# Minibinder edits against a Bacteroidota four-helix bundle protein

The binder covers a largely helical surface of its target, a four-helix bundle protein from Bacteroidota, where nonpolar side chains lie among serines, threonines and basic residues. All structures and binding changes described here are computed predictions, not laboratory measurements.

Target sequence: MSKSIVSEKAYAFAVRVVRMYQHLSKDKKEFILSKQVLRSGTSIGANVEEATGGQSTADFIHKLSIARKEARETSYWLRLLHETGYIETKHFESIQADCL

Starting minibinder, 89 residues: NSDGSDDDEQLLKRFYGVMPAISEADLFRRIIFKARVVAGEVSAGDSSADLLALGDAEIEARLKAADSVLTPEDLMDVMDEYFEELENQ

The two are predicted to dock like this:
Amino acid sequence: MSKSIVSEKAYAFAVRVVRMYQHLSKDKKEFILSKQVLRSGTSIGANVEEATGGQSTADFIHKLSIARKEARETSYWLRLLHETGYIETKHFESIQADCL
Amino acid sequence: NSDGSDDDEQLLKRFYGVMPAISEADLFRRIIFKARVVAGEVSAGDSSADLLALGDAEIEARLKAADSVLTPEDLMDVMDEYFEELENQ
Repeated sequence: MSKSIVSEKAYAFAVRVVRMYQHLSKDKKEFILSKQVLRSGTSIGANVEEATGGQSTADFIHKLSIARKEARETSYWLRLLHETGYIETKHFESIQADCL
Repeated sequence: NSDGSDDDEQLLKRFYGVMPAISEADLFRRIIFKARVVAGEVSAGDSSADLLALGDAEIEARLKAADSVLTPEDLMDVMDEYFEELENQ
């Protein structure tokens, strides 16, 4: 089976989120917001992948709706981390580009 | 890409342009239209505007019927095509 383009983009974004979590927790000693963005950011790809899993049309729609909600939540955390000085502008821009 | 104010606006547009722009109504219509194409009822280039008039109950019934017509690959194609169109807006 061909892999979905959206699923591949969401996985690449999830990898970037994990790297950001490692940096925030290890180098910046930020442990609370970084966990929030880790959970929500990696959930995007998990739900997109599950949507392509062939359960039913209704399940497909539901999983994409969840992925959308997780993407909006991730955007909120990334913006908050940027506004409070934990993420530099160029890292914030790169991570947000991959979220799409 | 060193201009901070233009870059910030572009990032916000890109971030909010694809995932939050997903419309359930648009997704439903695209799934139903794909099912019609796969079943041979219409061609891929035909208009789907008649689907805009469907009520919720008719949409739900057609989505359920699409399960017997569409493969997981068909649903992936719908998703990829929809996201690509949103990215190009």

Each mutant is built on and compared with the template, the best design up to that point. Edits always refer to binder residues.

## Helix 1 and the neighboring helix 5 patch

In the p.Met19Phe/p.Met79Leu mutant, the predicted interaction is preserved, and the starting design remains the template. Met19 rests on target Ala67 and Ala71, whereas the phenyl ring leaves Ala71 and reaches Val6, Ile44, Val48 and Arg68. The shorter Leu79 keeps target Val6, Phe60 and Leu64 but gives up Val48.

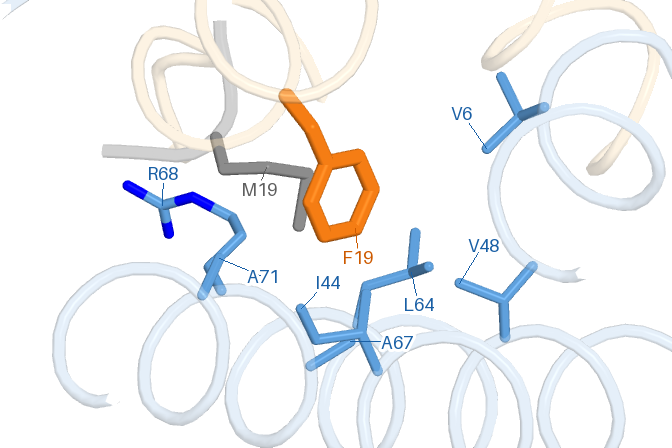
p.Met19Phe near target Val6, Ile44, Val48 and Ala67, with the old side chain gray, the new one orange and target residues blue. In every panel, a dashed line is a polar contact in that particular model; the text goes by what most predictions agree on, which may be fewer bonds.

For p.Asp8Arg/p.Tyr16Asn, binding is expected to fall, and the edits are dropped. In the template, Asp8 has no stable partner and Tyr16 only grazes target Ser75. The mutant cannot be placed reliably, so contacts do not explain the loss.

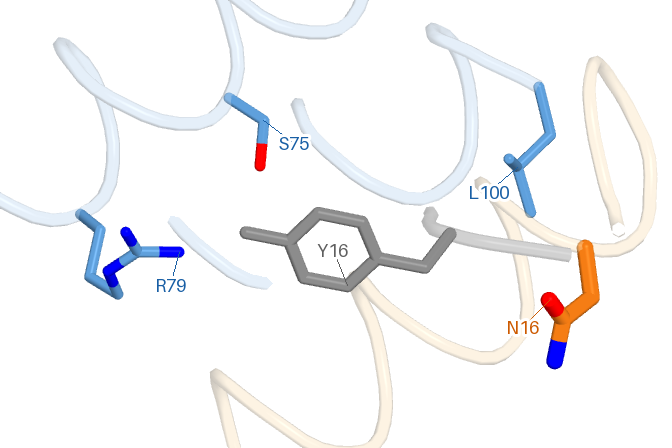
p.Tyr16Asn overlaid on the template's pose, near target Ser75 and Arg79.

When p.Lys13Phe/p.Pro20Ala is modeled, the complex is greatly stabilized, and this mutant becomes the template. Lys13 makes no lasting contact, but its replacement nestles against target Phe13, Met20, Leu78, His91 and Ile95. Ala20 exchanges proline's packing on target Arg72 for a backbone hydrogen bond and touches Ala71. Burying a ring in a mostly nonpolar patch and relieving helix 1 of a proline could both contribute.

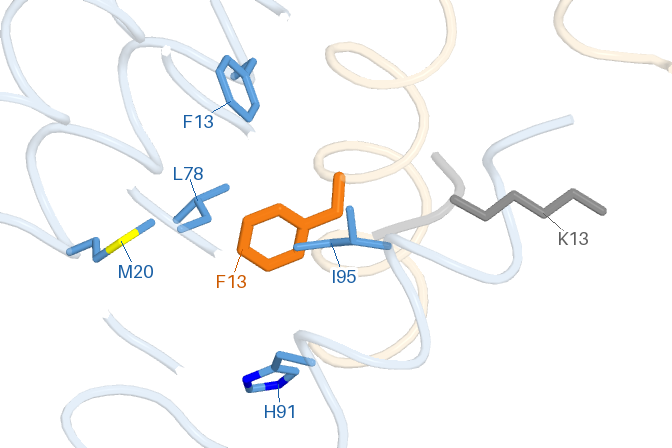
p.Lys13Phe among target Phe13, Met20, Leu78, His91 and Ile95, with the old binder overlaid on the new pose.

In the p.Phe13Leu/p.Glu87Arg mutant, the predicted interaction is weakened, so the template stands. Leu13 retains only target His91 and Ile95, and Arg87 puts a positive charge beside target Lys9, where glutamate forms a salt bridge. Reduced packing, repulsion or both may be responsible.

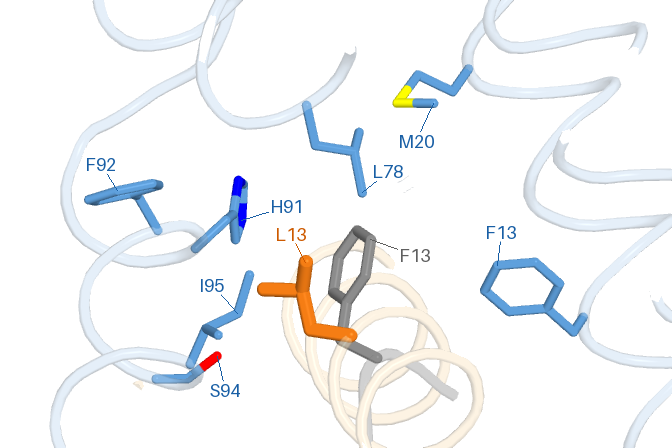
p.Phe13Leu with target Leu78, His91 and Ile95.

For p.Glu9Phe/p.Phe83Tyr, binding is expected to hold, and neither edit is kept. Phe9 trades a salt bridge to target Arg16 and contact with His91 for packing against Leu78, His82 and Ile87, perhaps an even exchange. Tyr83 meets target Val6 and Lys9 just as phenylalanine does.

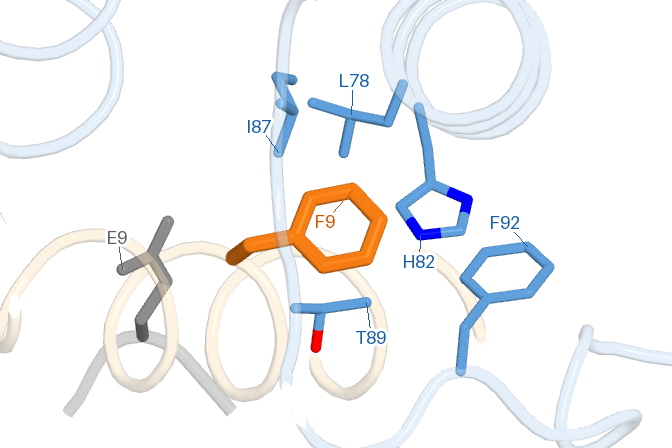
p.Glu9Phe near target Leu78, His82 and Ile87, with the old binder overlaid on the new pose.

## The central face under helices 1, 2 and 5

When p.Glu24Trp/p.Gln89Trp is modeled, the complex is strongly destabilized, and the pair is discarded. Glu24 hydrogen-bonds to target Ser65 and pairs with Arg68, while tryptophan simply lies against these residues and Leu64. Binder Leu27 also loses target Leu64. Position 89 has no regular partner in either form, which suggests, without proving, that the cost arises at position 24.

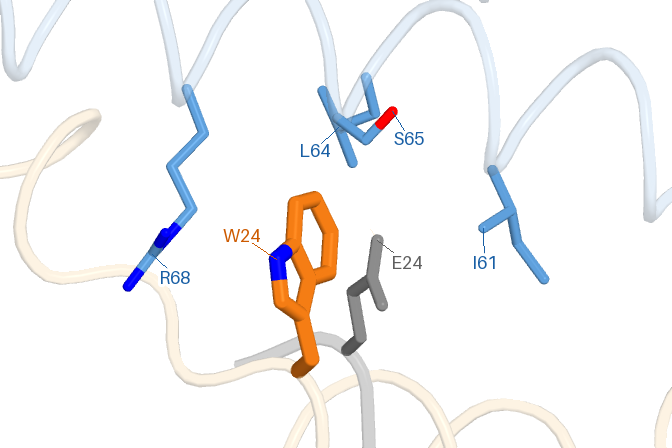
p.Glu24Trp beside target Leu64, Ser65 and Arg68.

In the p.Arg14Tyr/p.Met79Trp mutant, the predicted interaction is much weaker, leaving the template unchanged. Arg14 forms a salt bridge with target Asp98, and Met79 fits among target Val6, Val48, Phe60 and Leu64. No dependable pose emerges for the mutant, but a lost charge pair and an overfilled pocket are plausible causes.

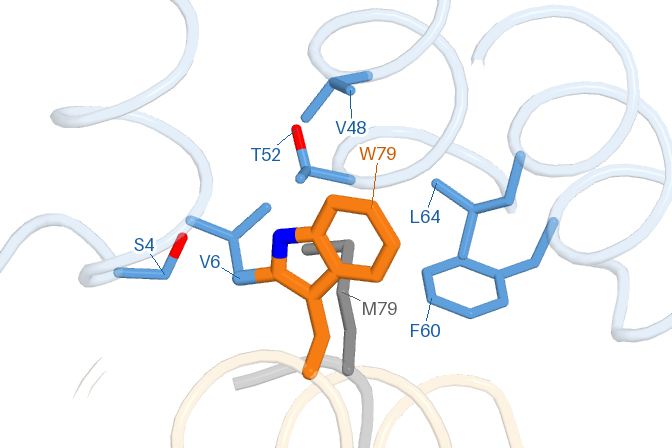
p.Met79Trp among target Val6, Val48, Phe60 and Leu64.

For p.Phe15Trp/p.Ala20Trp, binding is expected to fall sharply, and both edits are rejected. Trp15 keeps phenylalanine's target partners, Lys9, Ala10, Phe13 and Ile44. Trp20 leans on target Arg72 and Ser75, losing alanine's backbone hydrogen bond and its contact with Ala71. This face of helix 1 may have little room for extra bulk.

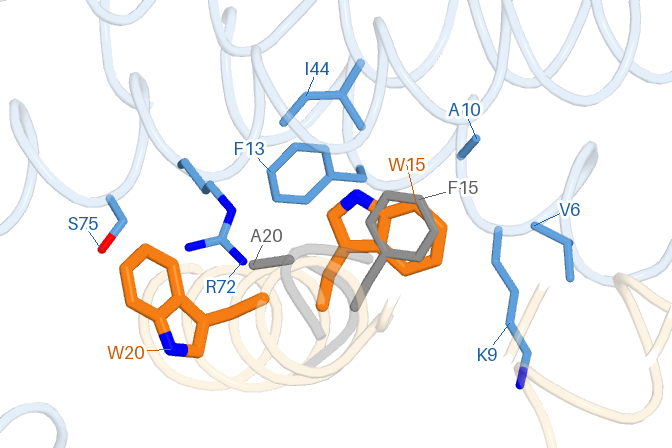
p.Phe15Trp/p.Ala20Trp with target Phe13, Ile44, Arg72 and Ser75.

When p.Leu27Trp/p.Met79Ile is modeled, the complex is severely destabilized, and the template is retained. Leu27 contacts target Ile61 and Leu64, the latter shared with binder Met79. The mutant's placement is uncertain, although a bulky indole or a β-branched isoleucine could disturb this shared patch.

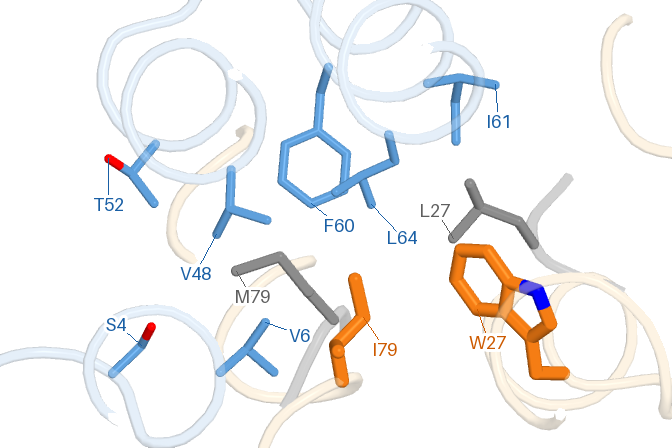
p.Leu27Trp/p.Met79Ile near target Phe60, Ile61 and Leu64.

In the p.Phe15Trp/p.Glu73Asp mutant, the computed interaction is weakened, and neither edit carries forward. Trp15 again keeps the same partners, but binder Tyr16 loses target Phe13 and binder Ala20 loses target Ala71, hinting at a shift in helix 1. The shorter Asp73 also forfeits a hydrogen bond to target Ser2, so the cause is not isolated.

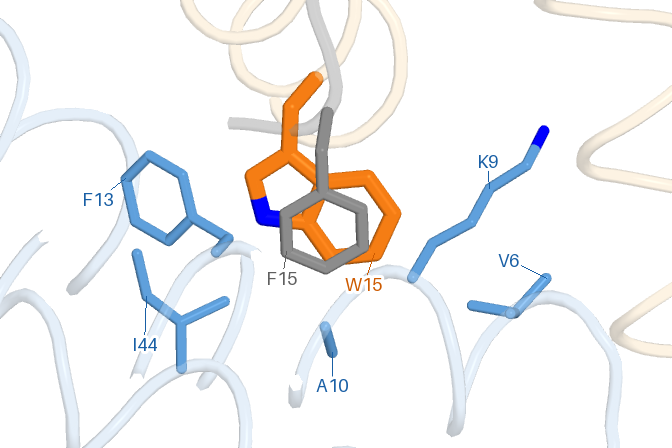
p.Phe15Trp against target Lys9, Ala10, Phe13 and Ile44.

## Along helix 1 and across to target Phe60

For p.Leu11Glu/p.Tyr16Ala, binding is expected to rise, making this mutant the template. Unlike leucine, Glu11 lies against target Arg16, a complementary charge, though no salt bridge is seen. Ala16 keeps target Phe13 while shedding tyrosine's contacts with Ala71, Ser75, Leu78 and Ile95. Binder Leu12 gains target Val17 and Leu78, so the smaller side chain may let the helix settle differently.

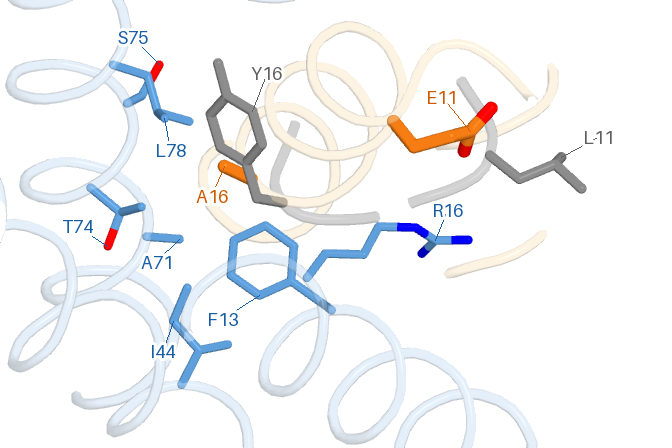
p.Leu11Glu/p.Tyr16Ala with target Phe13, Arg16, Ser75 and Leu78.

When p.Gln10Asn/p.Glu84Phe is modeled, the complex is about as stable as before, and the template stays. Asn10 keeps target Ile95 but loses the hydrogen bond and packing with His91, and binder Asp8 loses its salt bridge to target Arg16. Glu84 only brushes target Ile5, and Phe84 finds no consistent partner.

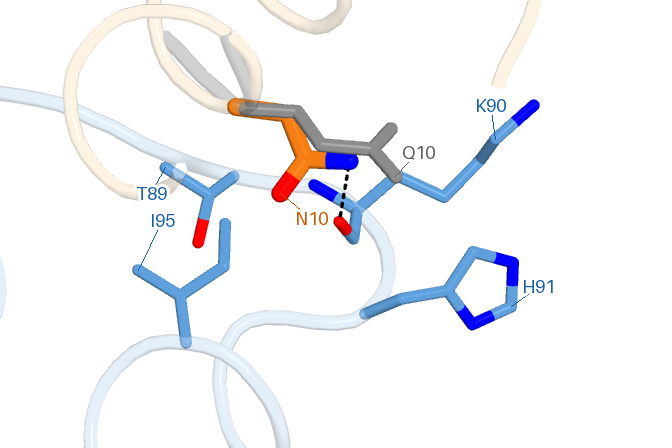
p.Gln10Asn near target His91 and Ile95.

In the p.Phe28Lys/p.Met79Leu mutant, the predicted interaction is strengthened, and both edits enter the template. Lys28 retains phenylalanine's contact with target Ile61, presumably through its aliphatic stem. Leu79 keeps target Val6 and Leu64 but releases Val48 and Phe60, while binder Leu27 and Met76 now reach Phe60. This repacking may help, but Leu79 brings no gain alongside p.Met19Phe and cannot be credited alone.

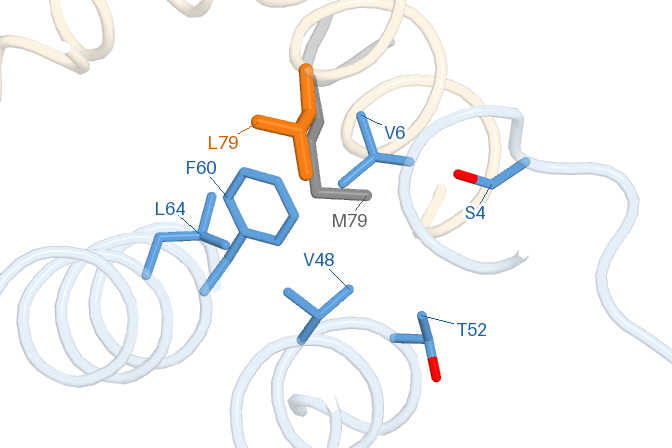
p.Met79Leu among target Val6, Val48, Phe60 and Leu64.

## The edges of the interface

For p.Asn1Gln/p.Glu73Pro, binding is expected to hold, and the template is unchanged. Neither position steadily engages the target, before or after editing.

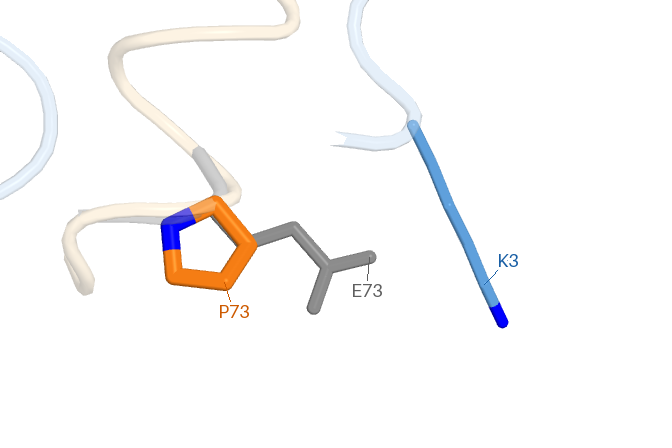
p.Glu73Pro with target Lys3.

When p.Ser2Asn/p.Asp6Ala is modeled, the complex is essentially unaffected, and the edits are set aside. Position 2 remains unengaged. Ala6 keeps target Lys90 but loses Thr89, while binder Asp7 gains a possibly compensating salt bridge to that lysine.

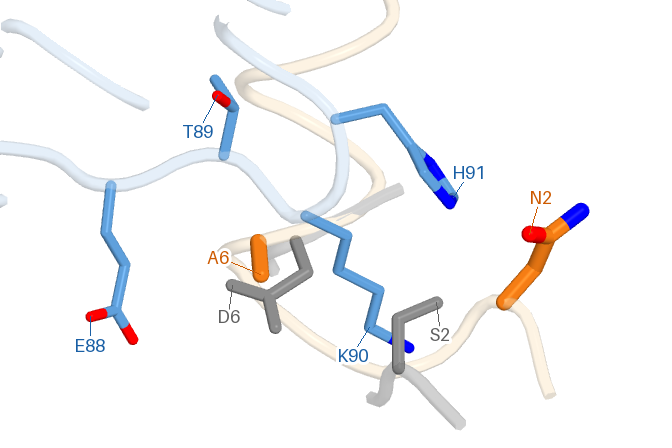
p.Ser2Asn/p.Asp6Ala with target Thr89 and Lys90.

In the p.Asp6Ala/p.Phe13Ile mutant, the predicted interaction is preserved, with no change of template. Ala6 leaves target Thr89 and Lys90 and just skims Glu88. Ile13 keeps the ring's current target partners Leu78 and Phe92, and swaps Arg79 and Ile87 for Thr89 and Ile95. An aromatic residue therefore seems unnecessary here in this template.

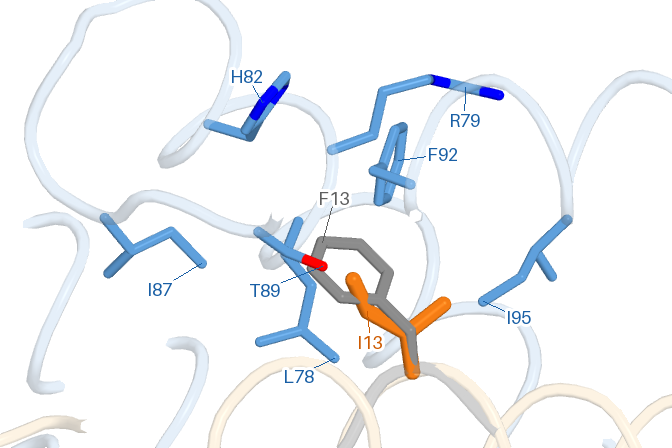
p.Phe13Ile among target Leu78, Thr89, Phe92 and Ile95.

For p.Asp67Asn/p.Glu87Asp, binding is expected to stay level, and the template stands. Asn67 reproduces aspartate's contact with target Ser56 and its hydrogen bonds to Thr57, so the charge appears dispensable. Asp87 loses the salt bridge to target Lys9 without evident cost.

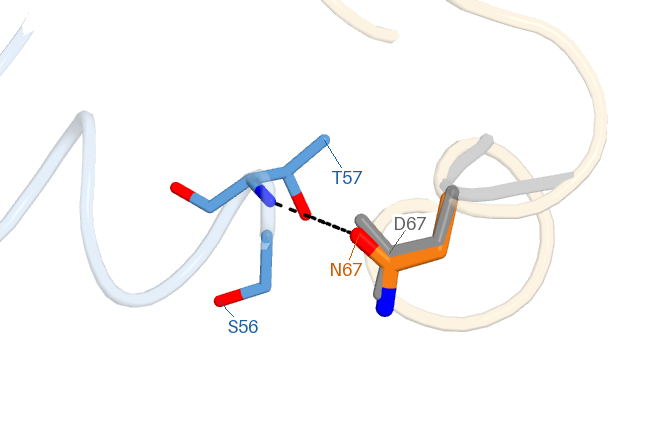
p.Asp67Asn beside target Ser56 and Thr57.

## The whole interface

The best design carries p.Leu11Glu/p.Lys13Phe/p.Tyr16Ala/p.Pro20Ala/p.Phe28Lys/p.Met79Leu and is predicted to bind far better than the start, with a confidently modeled interface.

Final sequence: NSDGSDDDEQELFRFAGVMAAISEADLKRRIIFKARVVAGEVSAGDSSADLLALGDAEIEARLKAADSVLTPEDLMDVLDEYFEELENQ

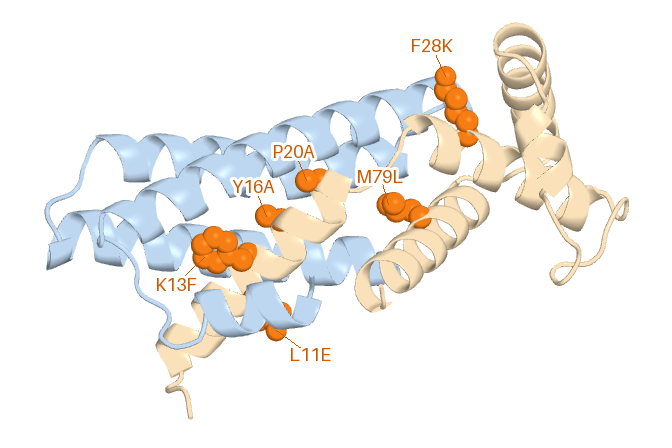
The final complex, with the target pale blue, the binder pale orange and side chains that differ from the start as orange spheres.

The predictions favor a helix 1 that lays hydrophobic side chains at positions 12, 13 and 15 over target Phe13, Met20, Ile44, Leu78 and Phe92. Phenylalanine or isoleucine serves at binder position 13, with small residues at 16 and 20 and acidic ones facing target Arg16. Binder Leu27, Ile31, Leu75, Met76 and Leu79 cover the nonpolar surface around target Val6, Phe60, Ile61 and Leu64, and lysine suits binder position 28. Binder Asp67 and Asp80 add hydrogen bonds to target Thr57 and Ser4, respectively. Several of these positions are never varied, so their roles rest on modeled contacts alone.

The predictions disfavor mutants with tryptophan at binder positions 15, 20, 24, 27 or 79, isoleucine at 79, tyrosine in place of Arg14, or arginine at 8 or 87, near basic target residues. Because every edit comes with a partner, these cautions apply most firmly to the pairs modeled.